# Nanobody substitutions against FlgN

The target is the FlgN protein from Bacillota.

Target sequence: MTLDRIDKLISITRKKNELLNSLLSLTRVQAEEIEKEEMDNLNHILDQKDDIIKEINRLDLDFINIFSQIKKDHSIEDIEELSVEEYPNLKELKEAVKEVSSTLVSLSLIDEENTKAIKKKLELTKLELKKVKEGKKAYKGYAPTMIRSMLIDEKK

Starting nanobody, numbered sequentially along the chain: EVQLVESGGGLVQPGRSLTLSCAASGFTFKYYLLGWYRQAPGKQRELVAAIGLDPAEDADSVKGRFTISRDNAKNSIYLQMNSLRPEDTALYYCAAKPLFGPLVYWGQGTQVTVSS

Predicted starting complex, target first:
């Protein structure tokens, strides 16, 4: 029951961290592609990131549901209120959650730097188009709001 | 009911420092990714610092002049801003995102104005 639920939370958390590390790798490649101005590669990376984020969102819903059941069954607000002697897999869960937290901090900061870099390139392209001619190298469809941050609500 | 309340903003001269505070209530604070954002007039909201579960995790702040910290016992996070410049003028927001879940909670913001 609770042991099995904690094992599911560990599995979900480890899968989420795998996906977050994939996002982190893509976000680092994105920084290189922004400097190279490789528009087709940038579009591909954004599509890949979107697919990964959708899967993370599904994992998060599963986590929330299971976590809520544990809190309800034990009448607790914090899973650390459970005994590690009774539920020894809580140690692994805590470690897995710390890894997710660390990965999210790193991802958020690099994603913000990439967002600033692409905004700068879009503004320079707009200025060049005004001065000279019809542009062929503009980042089509790249509004600043297309770059997702894990810390920002996309609704406005 | 989740609430975030920022404080510490104000008018400050260039080159000076400010410390912003954000007090949180209505949730178990330690399971949130926490951050400071700012929004200057006519610009989009941008992340300036983030901090994870472990207080020893560095602020990984976008700006080297800014340092984020958290105090889980007080349900609070802080933003130390040094060597302030006029371009730092903005409305500063505290944000909290559960490590698992889609919603971001925002404070009302505290105004920082850097001017002579």

All structures and binding outcomes here are computational predictions, and none comes from an experiment.

Trial 1. The predicted effect of G52A on binding is unfavorable. In the binder's CDR2, G52 grazes target S101 and V105, and with alanine there is no reliable model of the complex. The substitution adds only a methyl group beside the target helix, and the contacts do not explain the loss. The starting design remains the incumbent.

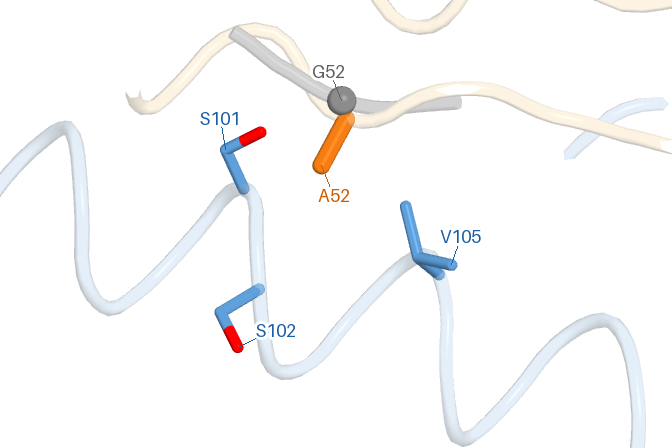
G52A is overlaid on the incumbent's pose near target S101, S102 and V105, with the old side chain gray, the new one orange and target residues blue. In every panel, a dashed line is a polar contact in that particular model; only those that persist from model to model count as bonds in the text.

Trial 2. Together, K30R, F100V and V104P are predicted to disfavor complex formation strongly. K30 in CDR1 forms a salt bridge with target E80. In CDR3, F100 lies against target T13, K16, D60 and F63, while V104 meets target I152 and D153. The variant's placement is uncertain. Valine may be too small to replace the ring, but its share of the loss is not isolated.

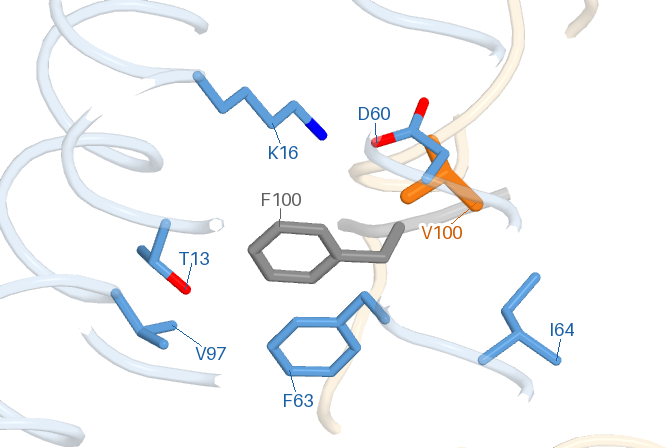
F100V is shown among target T13, K16, D60 and F63.

Trial 3. As a result of Y31R, predicted affinity decreases sharply. Y31 in CDR1 both rests against and hydrogen-bonds to D78, in a target loop. Arginine could in principle pair with that aspartate, yet no dependable pose emerges, suggesting that opposite charge cannot replace the ring and hydroxyl.

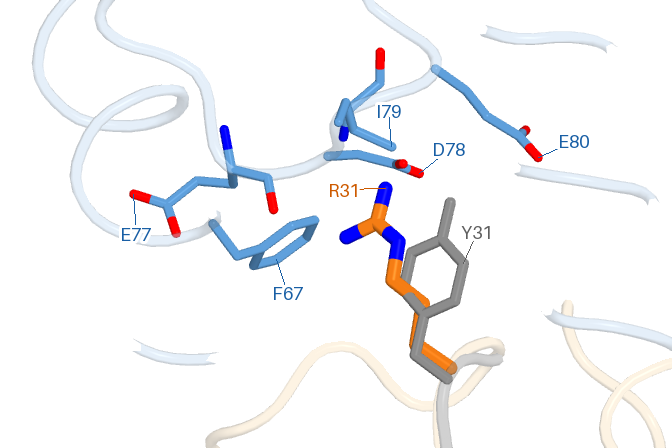
Y31R is overlaid on the incumbent's pose near target D78, I79 and E80.

Trial 4. The binder is changed by V104I, and modelled binding is impaired. V104 in CDR3 contacts I152 and D153 near the target's C-terminus. Isoleucine keeps the branched, hydrophobic character and adds one carbon, but the binding mode becomes uncertain, for no reason evident in the contacts.

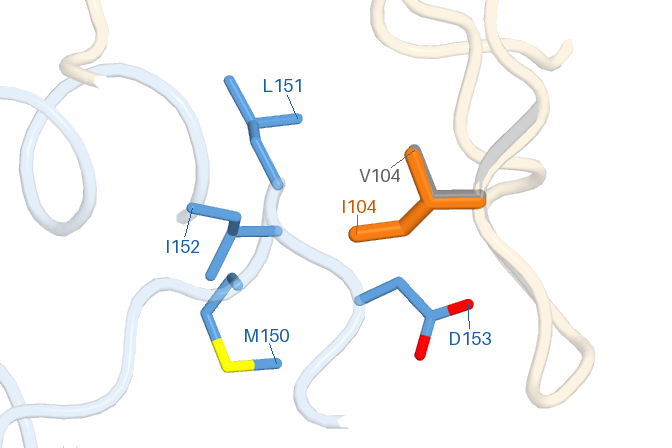
V104I is overlaid on the incumbent's pose near target I152 and D153.

Trial 5. For Y31L, the computed effect on binding is unfavorable. Leucine retains hydrophobic bulk in CDR1, but its side chain cannot make tyrosine's hydrogen bond to target D78. That loss may be why the variant cannot be placed reliably.

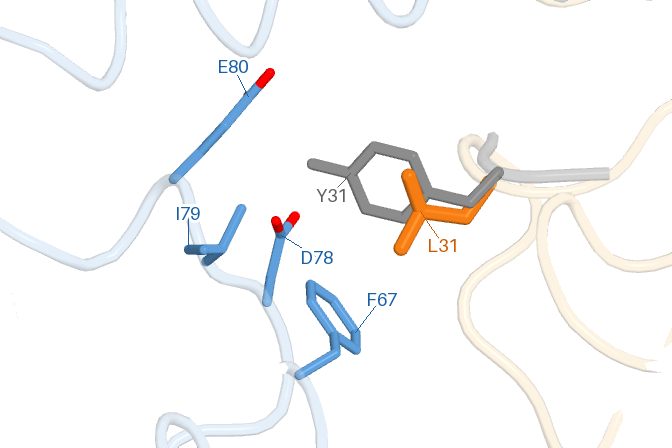
Y31L is overlaid on the incumbent's pose near target F67 and D78.

Trial 6. G52H is expected to disfavor complex formation. It puts an imidazole ring where CDR2 only brushes target S101 and V105. Crowding against the helix is plausible, although the modelled complex is too uncertain to show it.

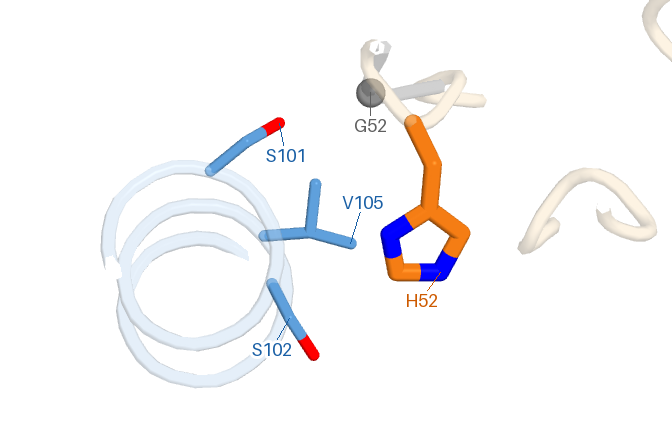
G52H is shown beside target S101, S102 and V105.

Trial 7. With K30S, L53D and K97N, computed affinity falls steeply. Serine cannot keep K30's salt bridge to target E80. Aspartate puts a charge where L53 in CDR2 lies against target S101, and asparagine shortens the CDR3 side chain that reaches target M150 and L151. No trustworthy pose results, and the three effects cannot be separated here.

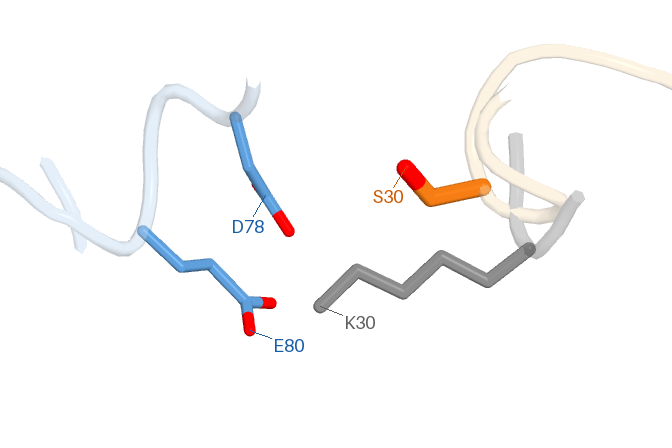
K30S is overlaid on the incumbent's pose near target D78 and E80.

Trial 8. The binder receives G52R, L53W and E57R, and what follows is severe impairment of predicted binding. In the incumbent, these CDR2 positions face target S101, S102 and V105. All three residues grow, and the loop gains positive charge near target K98. Bulk or repulsion could be responsible, but the new contacts are unresolved.

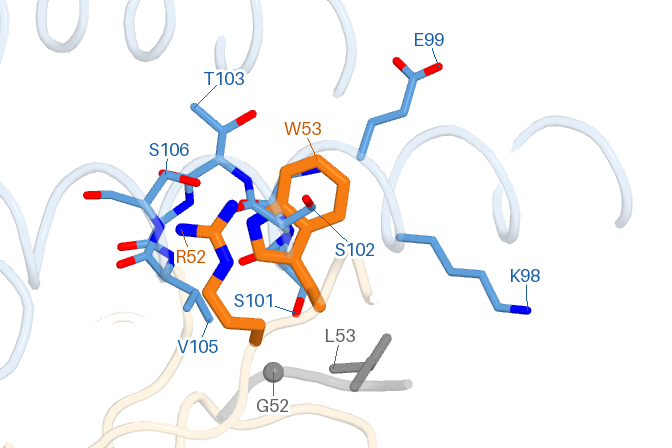
L53W and G52R are overlaid on the incumbent's pose near target K98, S101, S102 and V105.

Trial 9. The modelled effect of D58Y, K97V and V104Y on binding is highly unfavorable. D58 in CDR2 skims target V105, while K97 and V104 in CDR3 cover the target stretch from M150 to D153. Two added aromatic rings and a shorter residue at binder position 97 may fit these surfaces poorly, though there is no firm pose to check.

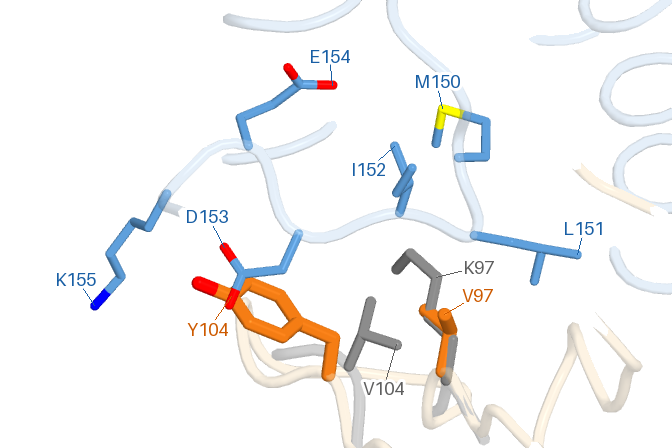
V104Y and K97V are overlaid on the incumbent's pose near target M150 through K155.

Trial 10. L53D alone is predicted to disfavor complex formation strongly. Binder L53 presses against target S101 and also makes a backbone hydrogen bond to it, whereas the aspartate variant has no clear placement. Partly burying a carboxylate where leucine sat is probably costly, and this substitution could by itself account for trial 7.

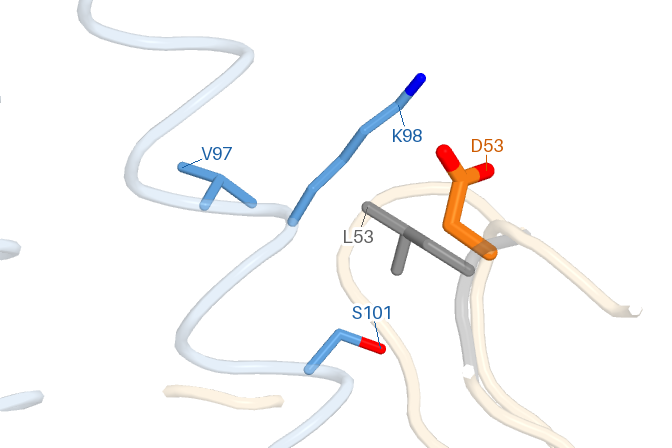
L53D is overlaid on the incumbent's pose near target V97, K98 and S101.

Trial 11. As a result of T28S, G52R and L99V, expected affinity decreases greatly. T28 in CDR1 touches target D78, and L99 in CDR3 contacts target S101 while its backbone hydrogen-bonds to target K16. Both side chains shrink, and the complex becomes poorly defined. G52R also appears in trial 8, which casts suspicion on a large residue there without isolating it.

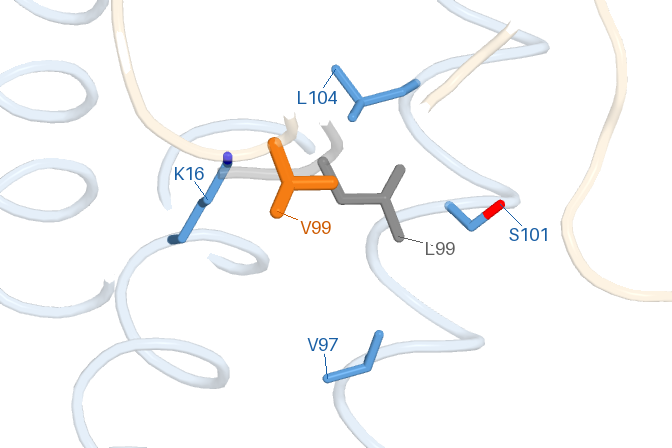
L99V is overlaid on the incumbent's pose near target K16, S101 and L104.

Trial 12. The binder is changed by L53F, K97Q and G101D, and computed binding suffers. The original residues meet the target at S101, at M150 and L151, and at D60, respectively, the last through a CDR3 backbone hydrogen bond. An aspartate beside target D60 could be repelled, but with three substitutions and no secure pose, that is only one candidate cause.

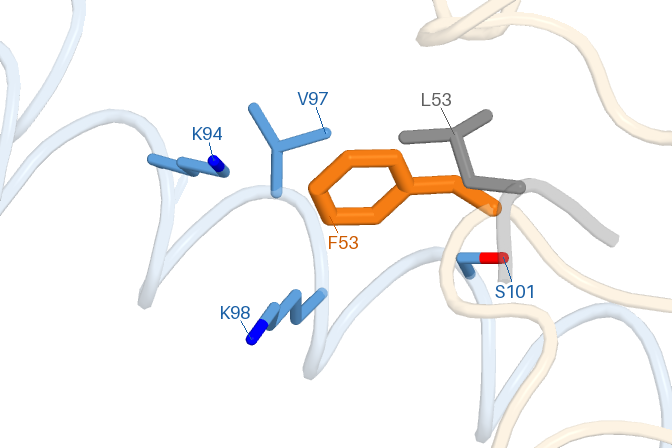
L53F is shown beside target K94, V97, K98 and S101.

Trial 13. For T28A, A50R and D58W, the predicted effect on binding is very unfavorable. Alanine trims the side chain touching target D78. In CDR2, A50 and D58 lightly contact target V105, and A50 also approaches target L109. Arginine and tryptophan may be too large for that space, although the variant's geometry is unsettled.

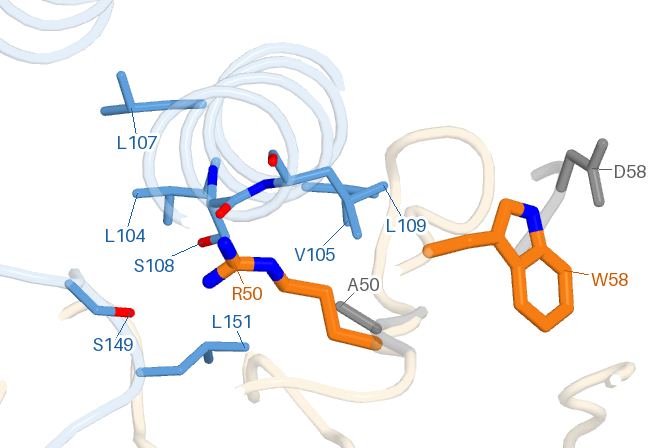
A50R and D58W are overlaid on the incumbent's pose near target V105, S108 and L109.

Trial 14. Y31V is expected to disfavor complex formation heavily. Valine lacks both the reach and the hydroxyl that tyrosine offers target D78, and it yields no convincing pose. Arginine, leucine and valine all lose ground here, suggesting that the position benefits from ring packing and hydrogen bonding together. The starting design is still the incumbent.

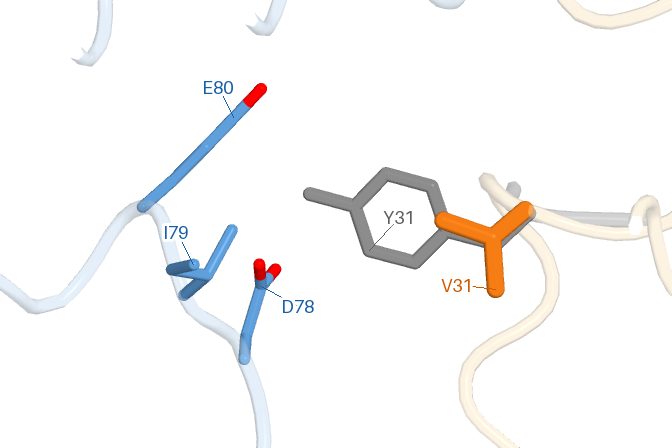
Y31V is overlaid on the incumbent's pose near target D78, I79 and E80.

Trial 15. With G52A, P55S and K97N, predicted affinity increases greatly, and the variant becomes the incumbent. The binder shifts on the target. In CDR2, A52 now sits against target S101, which glycine only grazed, and S55 meets target S102, whereas proline had no stable contact. In CDR3, N97 gives up lysine's contacts with target M150 and L151.

Elsewhere, binder Q44 reaches target K119, and E57 gains a hydrogen bond to target S106. Binder L53 loses its backbone hydrogen bond to target S101 but gains contact with target K98, and binder E46 is no longer close to the like charge of target E112. Replacing proline may let CDR2 settle differently along the helix, but P55S is never tested alone. Since G52A by itself is unfavorable in trial 1, its effect appears to depend on context, and the credit belongs to the combination.

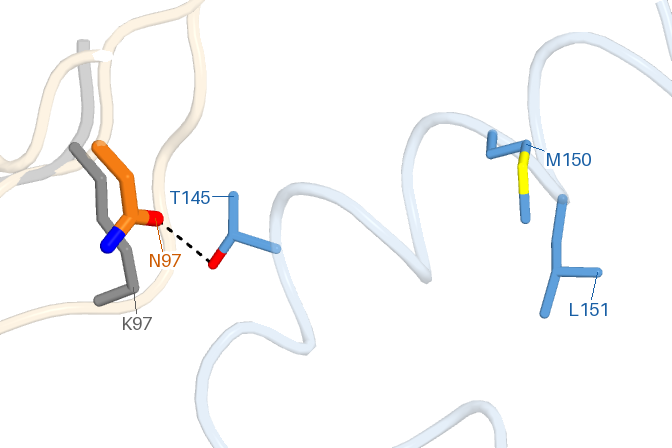
K97N is shown with target T145, M150 and L151.

Trial 16. The incumbent is changed by F29I, and what follows is enhanced binding in the model. Neither phenylalanine nor isoleucine at this CDR1 position has a lasting target contact, but framework R45 gains a salt bridge with target E112. The smaller side chain may act indirectly through the binder's own packing, though the contacts do not show how. F29I is carried forward with the previous three substitutions.

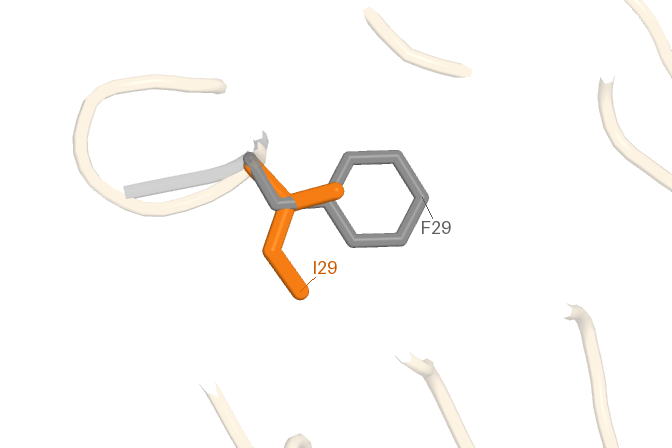
F29I is shown with no target residue near enough to draw.

Trial 17. The computed effect of A59V, F100K and Y105H on binding is strongly unfavorable. A59 in CDR2 only brushes target L109, and Y105 in CDR3 has no persistent contact, whereas F100 nestles among target T13, K16, D60, F63 and V97. The variant cannot be positioned reliably. Exchanging that ring for a charge near target K16 is the likeliest cause, although, as in trial 2, F100 does not change alone.

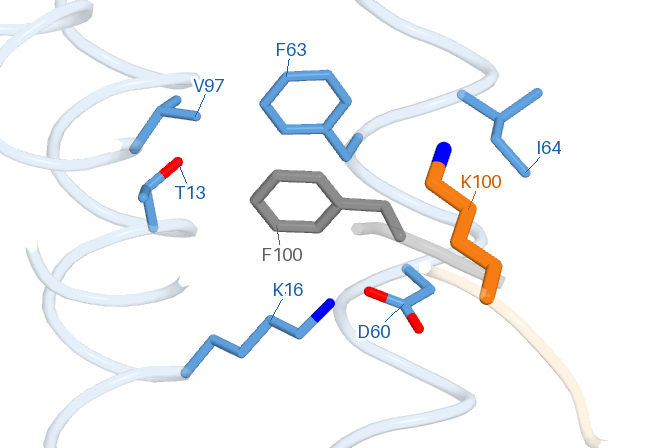
F100K is shown among target T13, K16, D60, F63 and V97.

Trial 18. G101Q is predicted to disfavor complex formation, so the incumbent stays. The new CDR3 glutamine reaches target I64, but glycine's backbone hydrogen bond to target D60 disappears, as does binder L99's packing against target S101. Glycine probably permits a loop shape worth more than the added contact, a reading that also fits G101D in trial 12.

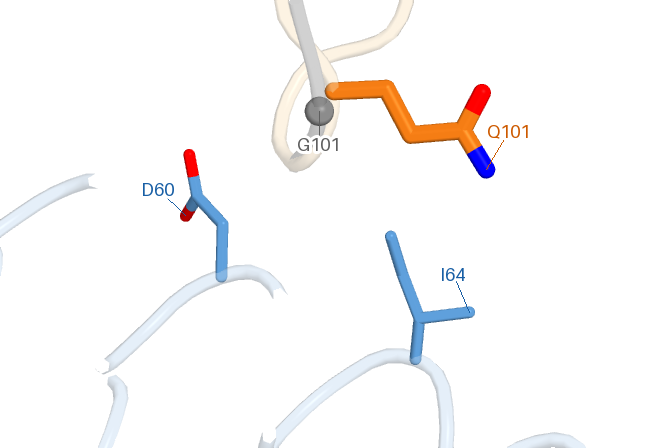
G101Q is shown beside target D60 and I64.

The best design overall carries F29I, G52A, P55S and K97N. It is predicted to bind far better than the start, and its interface is modelled with confidence.

Final sequence: EVQLVESGGGLVQPGRSLTLSCAASGFTIKYYLLGWYRQAPGKQRELVAAIALDSAEDADSVKGRFTISRDNAKNSIYLQMNSLRPEDTALYYCAANPLFGPLVYWGQGTQVTVSS

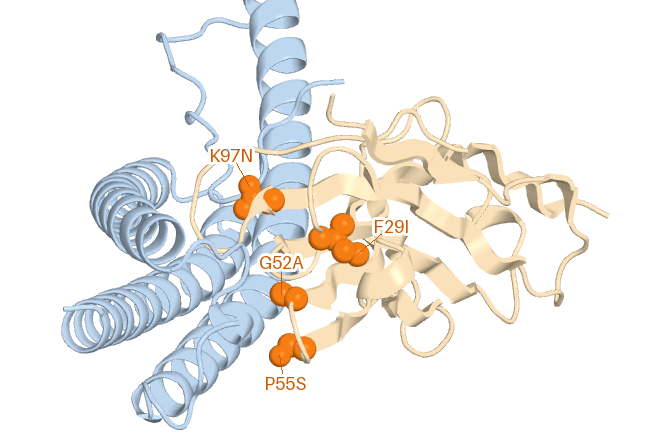
The whole final complex is shown with the target pale blue, the binder pale orange and the side chains that differ from the start as orange spheres.

The predictions favor a binder that lies along the target helix from V97 to K119. Binder leucines 33, 47, 53 and 99 supply nonpolar packing, and the small A52 and S55, introduced together with N97, fit against target S101 and S102. Polar residues complete this face: binder D54 pairs with target K98, E57 with target S106, R45 with target E112, and Q44 and E46 with target K116. Isoleucine is preferred to phenylalanine at binder position 29, and contact with the target's C-terminal stretch appears dispensable in the final pose.

Beyond that helix, the models favor tyrosine at binder position 31 for target D78, a positive residue at 30 for target D78 and E80, and a CDR3 that keeps the ring of F100 and the backbone hydrogen bonds of L99 and G101. They disfavor aspartate at binder position 53, aliphatic residues or arginine at 31, and glutamine at 101. Large residues at 52 also fare poorly, as do bulky ones at 50 and 58, though the evidence for those two comes only from combined substitutions.